The starting design is a 117-residue nanobody set against the chemotaxis protein CheW from Hyellaceae.

Target sequence: MASNLSIKSGETALFYGNAKPAPPDQPSSDSTLAQQQQFLRLNISPETVALLPIKEISEVLNISTEQITPMPYMSPWIMGTHNWQGNILWLIDLGYLIGLQPLGQQVSASSYTAAILQFRFPNSNQAVGVVVNQVGNIERLNINSIQPPSLSPDNKELAKLLQGYWLKSEQELLAVLKPDALVQAISQPKN

Starting nanobody: QVQLAESGGGLVQPGGSLRLSCSASGGFSSAILSGWYRQAPGKQRELVASILRGSPTITNYADSVKGRFTISRDNVEKRVYLEMNNLKPEDTAVYYCNAENKFDDYWGQGTQVTVSS

Structure prediction before any mutation:
Amino acid sequence: MASNLSIKSGETALFYGNAKPAPPDQPSSDSTLAQQQQFLRLNISPETVALLPIKEISEVLNISTEQITPMPYMSPWIMGTHNWQGNILWLIDLGYLIGLQPLGQQVSASSYTAAILQFRFPNSNQAVGVVVNQVGNIERLNINSIQPPSLSPDNKELAKLLQGYWLKSEQELLAVLKPDALVQAISQPKN
Amino acid sequence: QVQLAESGGGLVQPGGSLRLSCSASGGFSSAILSGWYRQAPGKQRELVASILRGSPTITNYADSVKGRFTISRDNVEKRVYLEMNNLKPEDTAVYYCNAENKFDDYWGQGTQVTVSS
Repeated sequence: MASNLSIKSGETALFYGNAKPAPPDQPSSDSTLAQQQQFLRLNISPETVALLPIKEISEVLNISTEQITPMPYMSPWIMGTHNWQGNILWLIDLGYLIGLQPLGQQVSASSYTAAILQFRFPNSNQAVGVVVNQVGNIERLNINSIQPPSLSPDNKELAKLLQGYWLKSEQELLAVLKPDALVQAISQPKN
Repeated sequence: QVQLAESGGGLVQPGGSLRLSCSASGGFSSAILSGWYRQAPGKQRELVASILRGSPTITNYADSVKGRFTISRDNVEKRVYLEMNNLKPEDTAVYYCNAENKFDDYWGQGTQVTVSS
């Protein structure tokens, strides 16, 4: 007998997308439960915290600077590469990508955290790691509470990468990253 | 086929401890998020703890269990654990192991934890 892990309608296969909905003994047609999604906090700078949907992450990885093979003829926010499970992992300084100072100038840490996003090209053995100084806690939020981005953004480079903003509290507004925009921005050559 | 199996449940007195274990079979190796949920009679299933794949260790806990419960993951043995200390009657529930990747969730059949004097 397959356990209660067998696939049923309302419990779908390995990922549902964004939320961990209640299994079949609840009225799972309520989109409120399906709208709950878990996000990883990315601490880009003391002033800038972003959220990345956990379903778009393959894993987080602590990387020391000695583990990064530099790629000097690439865009400046490409820190280099690392061998991740037999794949070429491209390491992207997220803060630098959005117009902040390079990580090496912001902090004196000997290691960083990469959130690995996997994307495919034909014949691809490549992955992309979005690198920040450190990651924070997991946030759970209703995706319907994400507010649209500003029409006149203060940070134009960050704005290109946003799904929107989430107001966690009166004092905490978090940028919600759009994974497809990250992949597109990373894959464009600087030539 | 991926199968999740919980063990370690049982009856315990208040203040006691239990360690739940969850294992996966069928070649499961790609969960980004693993965790434990619980469901008490008449209540909705709720998150107890979750742990993200990789390092550094990133976890999340329900407020009601912080400081008493610890989730951990052994990627070599492909197991997820929940160490439950200082158990209280309100912790009584069926506990479900969960593993998630991009497209789907997997759930165990559940293990009963009963905290009663």

Residues are numbered sequentially along each chain, not by an antibody scheme. All structures and binding effects here are computed from modelled interfaces, not measured.

The binder's CDR2 runs along a target strand, forming backbone hydrogen bonds with target V60 and N62. CDR1 rests on target Q38, I54 and I57 through E59, while CDR3 reaches target T12 through F15 and E56. Each step mutates the parent, the best design so far, and is compared with it.

In CDR3, D105 only grazes target K20. Can the D105→S variant out-bind the parent?

Prediction: No, it ties. The pose shifts and serine finds no steady partner, suggesting that the aspartate contributes little in this parent.

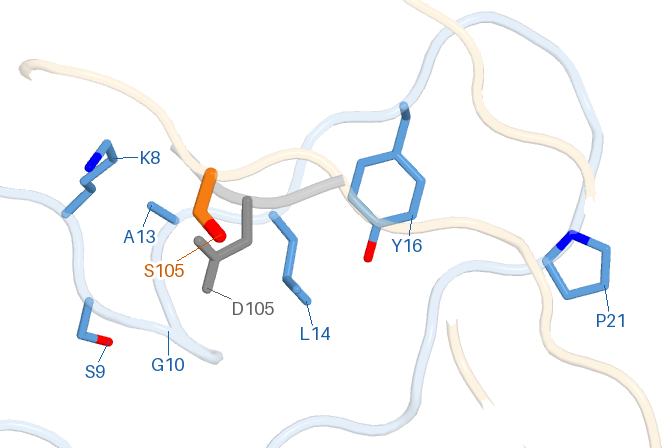
D105→S near target A13, L14 and P21, with the old side chain gray, the new one orange and target residues blue. Throughout, dashed lines are the polar contacts of just the one model drawn; the text goes by what most predictions agree on, which may be fewer bonds.

Also in CDR3, N101 packs against target L14 and F15, and Y106 brushes target L14. Would N101→P + Y106→F be worth keeping?

Prediction: No, binding declines sharply, and the model cannot place the binder reliably. Proline restricts the backbone and may distort the loop, though neither mutation is tested alone.

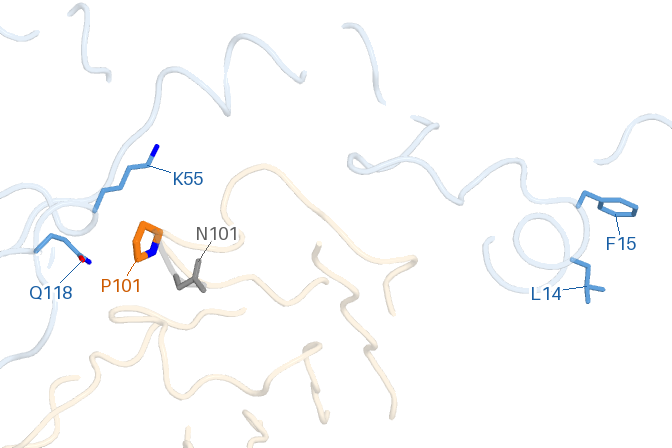
N101→P with target L14, F15, K55 and Q118.

I32 in CDR1 lies against target I54, I57, S58 and E59. D104 in CDR3 touches target T12 and A13 and hydrogen-bonds to the backbone of target A13 and L14. Is binding preserved with I32→L + D104→L?

Prediction: No, it is reduced. In a shifted pose, L32 only skims target S58, and L104, whose side chain cannot hydrogen-bond, has no lasting contact. Either loss could be responsible.

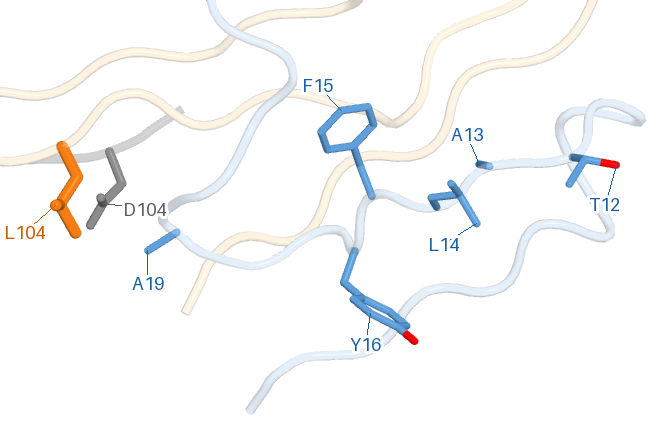
D104→L beside target T12 through Y16.

Y106 has just its light contact with target L14. How does Y106→H affect binding?

Prediction: Binding is about unchanged. The pose moves and histidine has no stable contact, so this position seems peripheral.

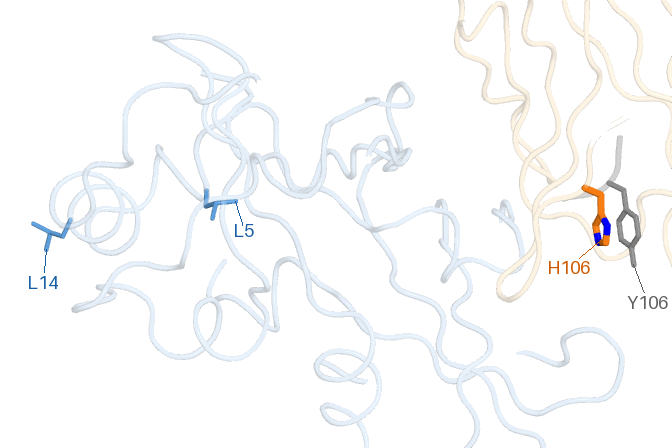
Y106→H with target L5 and L14.

F103 in CDR3 packs against target F15. Can F103→Y out-bind the parent?

Prediction: No, it comes out level. The binder shifts, leaving tyrosine only brushing target R120. The contact with target F15 appears dispensable.

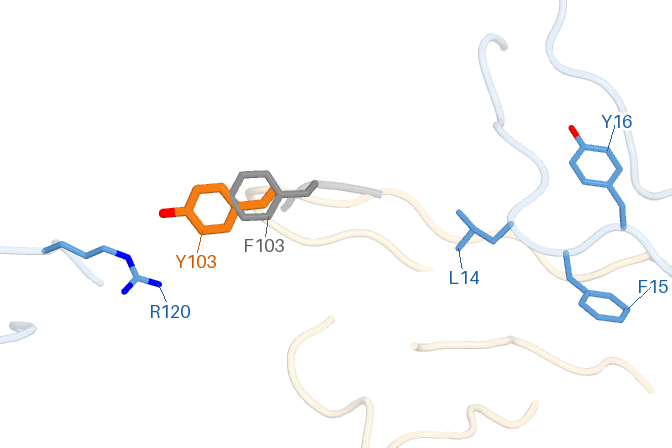
F103→Y with target L14, F15, Y16 and R120.

In CDR2, R53 packs against target E59, forms a salt bridge with it and bonds backbone to backbone with target V60. S55 makes backbone hydrogen bonds to target V60 and N62. Would R53→K + S55→T be worth adopting?

Prediction: Yes, binding improves, and this variant becomes the parent. K53 keeps the packing and backbone bond but lacks the salt bridge, while T55 adds a backbone bond to target L61. As the pose shifts, binder E100 meets target K55 and binder I32 leaves target S58. Threonine favors extended backbones and may steady the strand pairing, but the credit belongs to the pair.

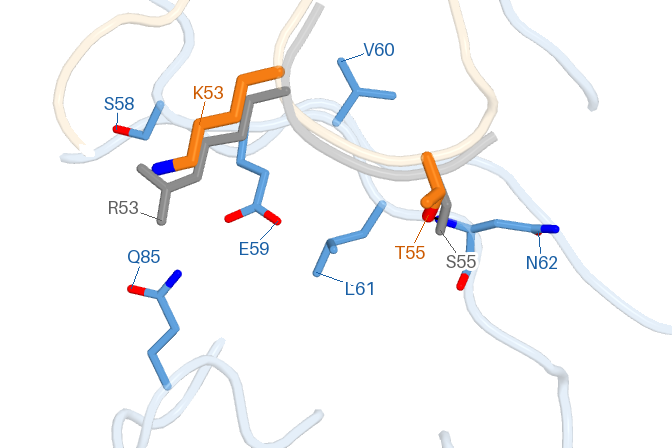
R53→K + S55→T along target S58 through N62.

G54 in CDR2 lightly touches target E59 and V60, and D105 has no steady partner. Does binding survive G54→T + D105→Q?

Prediction: No, it is greatly reduced, with no dependable pose. Since position 105 accepted serine earlier, suspicion falls on replacing the glycine, which can adopt backbone angles that other residues resist.

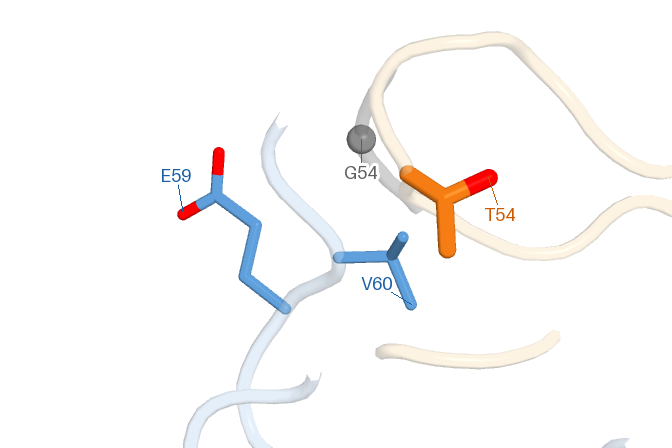
G54→T near target E59 and V60, with the variant overlaid on the parent's pose.

P56 in CDR2 grazes target V60, N62 and T113, while E100 in CDR3 packs against target K55. What does P56→Q + E100→D do to binding?

Prediction: Binding is impaired. Q56 makes only glancing contacts and the shorter D100 loses target K55, although binder I32 and K53 gain contacts with target E59 in the altered pose. A looser CDR2 or the lost reach at position 100 could explain the decline.

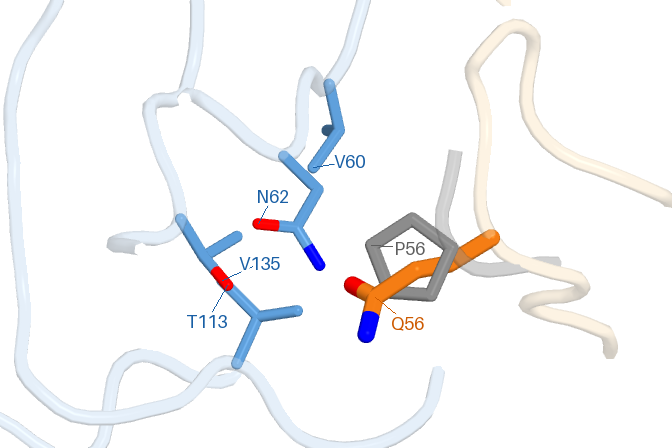
P56→Q with target V60, N62, T113 and V135.

T55 bonds through its backbone to target V60, L61 and N62. Can T55→I out-bind the parent?

Prediction: No, it falls short. Isoleucine keeps the same backbone bonds, so the contacts do not explain the drop. A small side chain with a hydroxyl, as in serine or threonine, may suit this spot better.

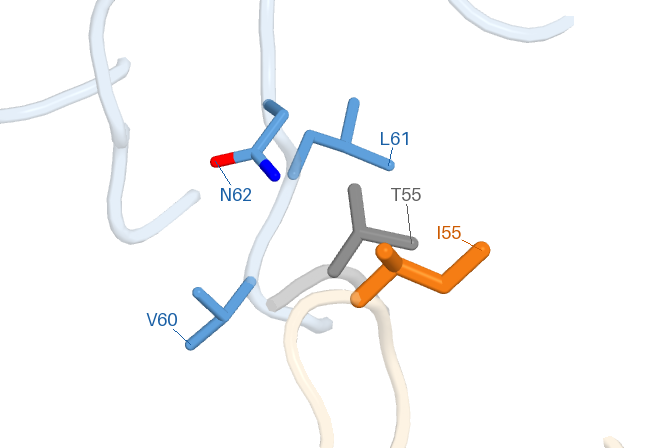
T55→I beside target V60, L61 and N62.

I58 in CDR2 sits against a hydrophobic patch of target L40, V135 and I138. Would I58→F be worth keeping?

Prediction: No, binding declines. Phenylalanine retains only target V135. The shifted binder gains contacts elsewhere, but its L33, L47 and N60 lose their packing on target Q38, R140 and I138, respectively. The ring is probably too bulky for the patch.

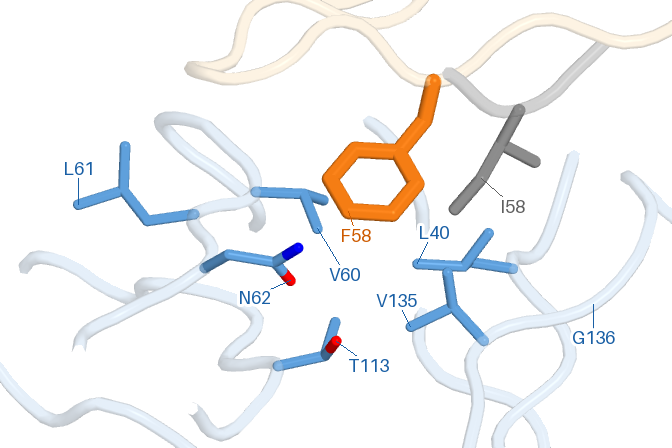
I58→F with target L40, V60, V135 and G136.

I32 now packs against target I54 and I57, and G54 still skims target E59 and V60. Is binding preserved with I32→V + G54→Q?

Prediction: No, it falls steeply, and no convincing pose emerges. Another glycine replacement coincides with a large loss, though valine's share is unknown.

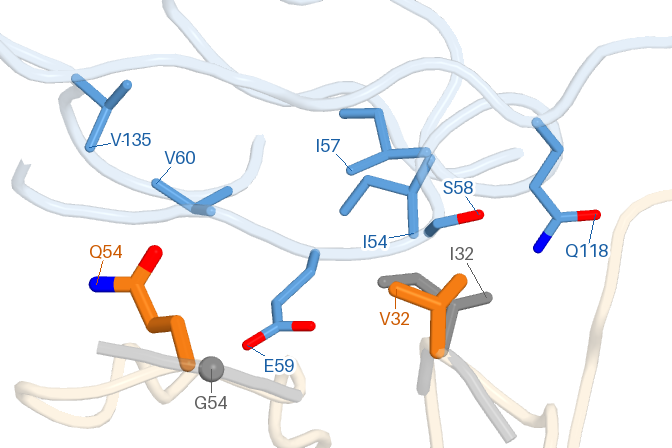
I32→V + G54→Q near target I54 and I57 through V60.

Consider I32 alone, resting on target I54 and I57. What is the outcome of I32→P?

Prediction: Binding improves, and this variant becomes the parent. P32 packs against target I57 and S58. In the new pose, binder Y37 reaches target L33, binder L52 meets target I57 and binder K53 forms a salt bridge with target E59, while binder E100 leaves target K55. Proline may hold CDR1 in a shape that seats the surrounding residues better.

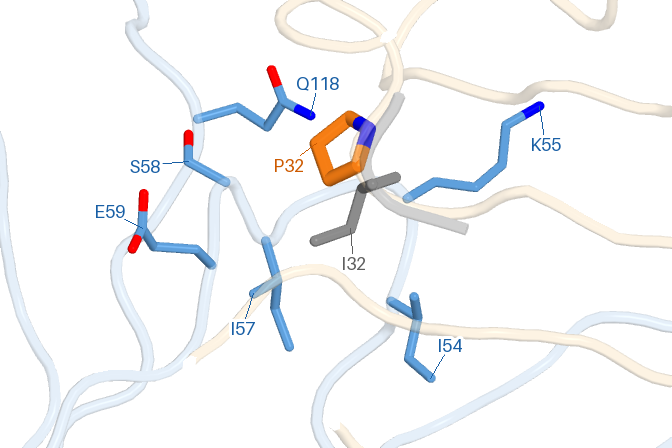
I32→P with target I54, K55, I57 and S58.

K102 in CDR3 has a backbone bond to target K55, packs against target E56 and Q118, and forms a salt bridge with that glutamate, close to the like charge of target R120. G54 remains lightly against target E59 and V60. Can G54→P + K102→R out-bind the parent?

Prediction: No, it falls far short. R102 keeps the salt bridge and adds one to target D180, but P54 has no steady contact and neighboring K53 loses its hold on target E59 and V60. This points toward a disrupted CDR2, without isolating the cause.

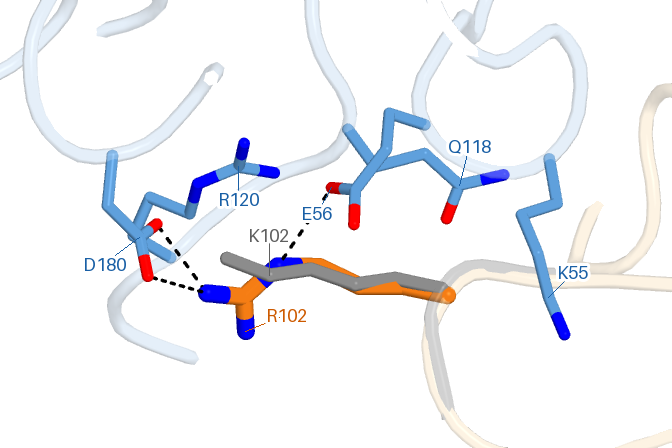
K102→R with target K55, E56, Q118, R120 and D180.

The parent's K102 still pairs with target E56 near target R120. Would K102→Y be worth adopting?

Prediction: Not especially; binding barely changes, so lysine stays. In a shifted pose, tyrosine packs against target E56, F119 and R120 and hydrogen-bonds to the arginine. These contacts, with relief from charge repulsion, may offset the lost salt bridge and backbone bond.

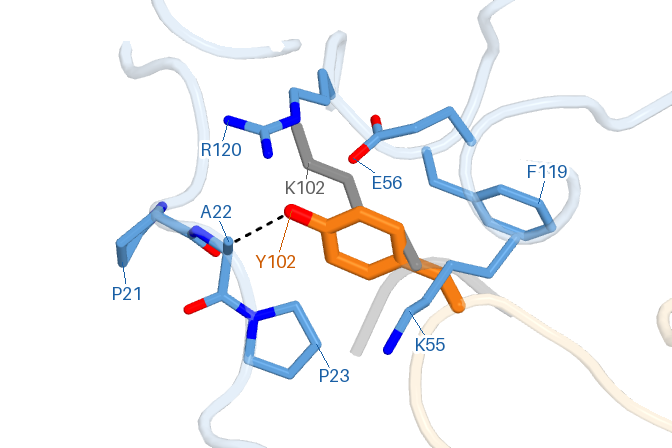
K102→Y with target E56, F119 and R120.

L52 in CDR2 packs against target I54 and I57, while N101 brushes target K55 and Q118. Is binding preserved with L52→F + N101→D?

Prediction: No, it is much reduced. F52 extends its contacts to target E59 and V60, and D101 only grazes target K55. The pose moves and binder L33 loses target I54. The larger ring may displace CDR1, although the new charge could also matter.

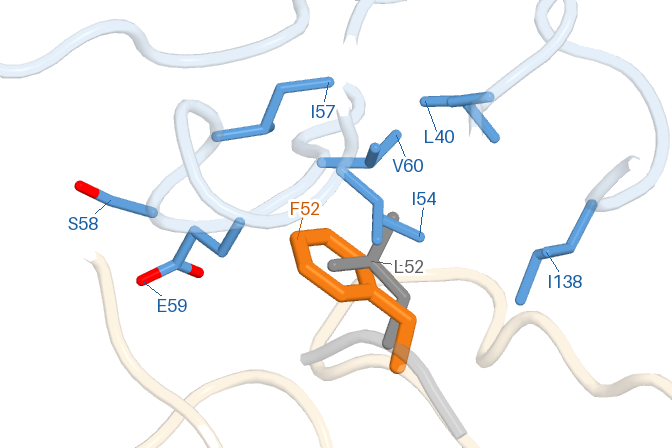
L52→F among target L40, I54, I57, E59 and V60.

G54 makes only faint contact with target E59 and V60. How does G54→L affect binding?

Prediction: Binding is severely impaired, and the model finds no trustworthy pose. This single mutation shows that replacing the glycine can suffice for a large predicted loss, consistent with the threonine, glutamine and proline variants. CDR2 probably needs glycine's flexibility or small size here.

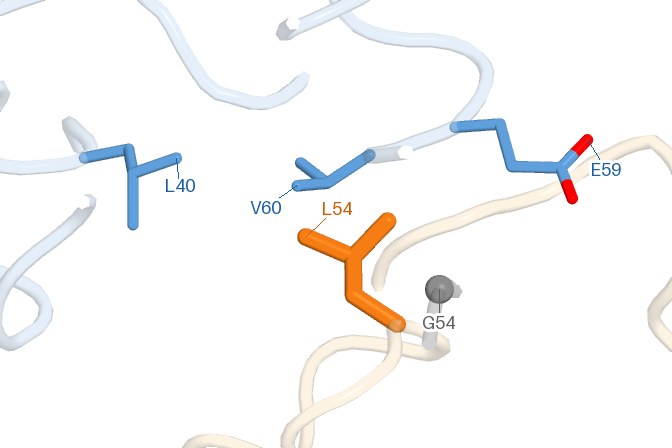
G54→L with target L40, E59 and V60.

The best design carries I32→P + R53→K + S55→T. It is predicted to bind far better than the start, with moderate confidence in the modelled interface.

Final nanobody: QVQLAESGGGLVQPGGSLRLSCSASGGFSSAPLSGWYRQAPGKQRELVASILKGTPTITNYADSVKGRFTISRDNVEKRVYLEMNNLKPEDTAVYYCNAENKFDDYWGQGTQVTVSS

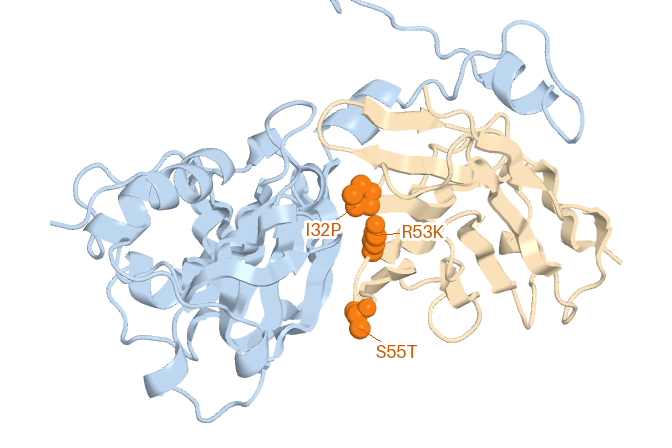
The final complex, with the target pale blue, the binder pale orange and the side chains that differ from the start as orange spheres.

The predictions favor a binder whose CDR2 pairs its backbone with target V60 and N62, using lysine at 53 beside target E59, glycine at 54 and threonine at 55. They favor aliphatic side chains at binder 52, against target I54 and I57, and at 58, against target L40, V60 and I138. In CDR1, proline at 32 suits target I57 and S58, with binder L33 covering target Q38 and I54. Framework residues add packing on target P27, L33 and R140. CDR3 seems more tolerant in places: lysine or tyrosine at 102 serves beside target E56, and the single mutations at 103, 105 and 106 were neutral in the starting design. The predictions argue against replacing binder G54, against isoleucine at 55, and against an aromatic ring at 58 and possibly at 52.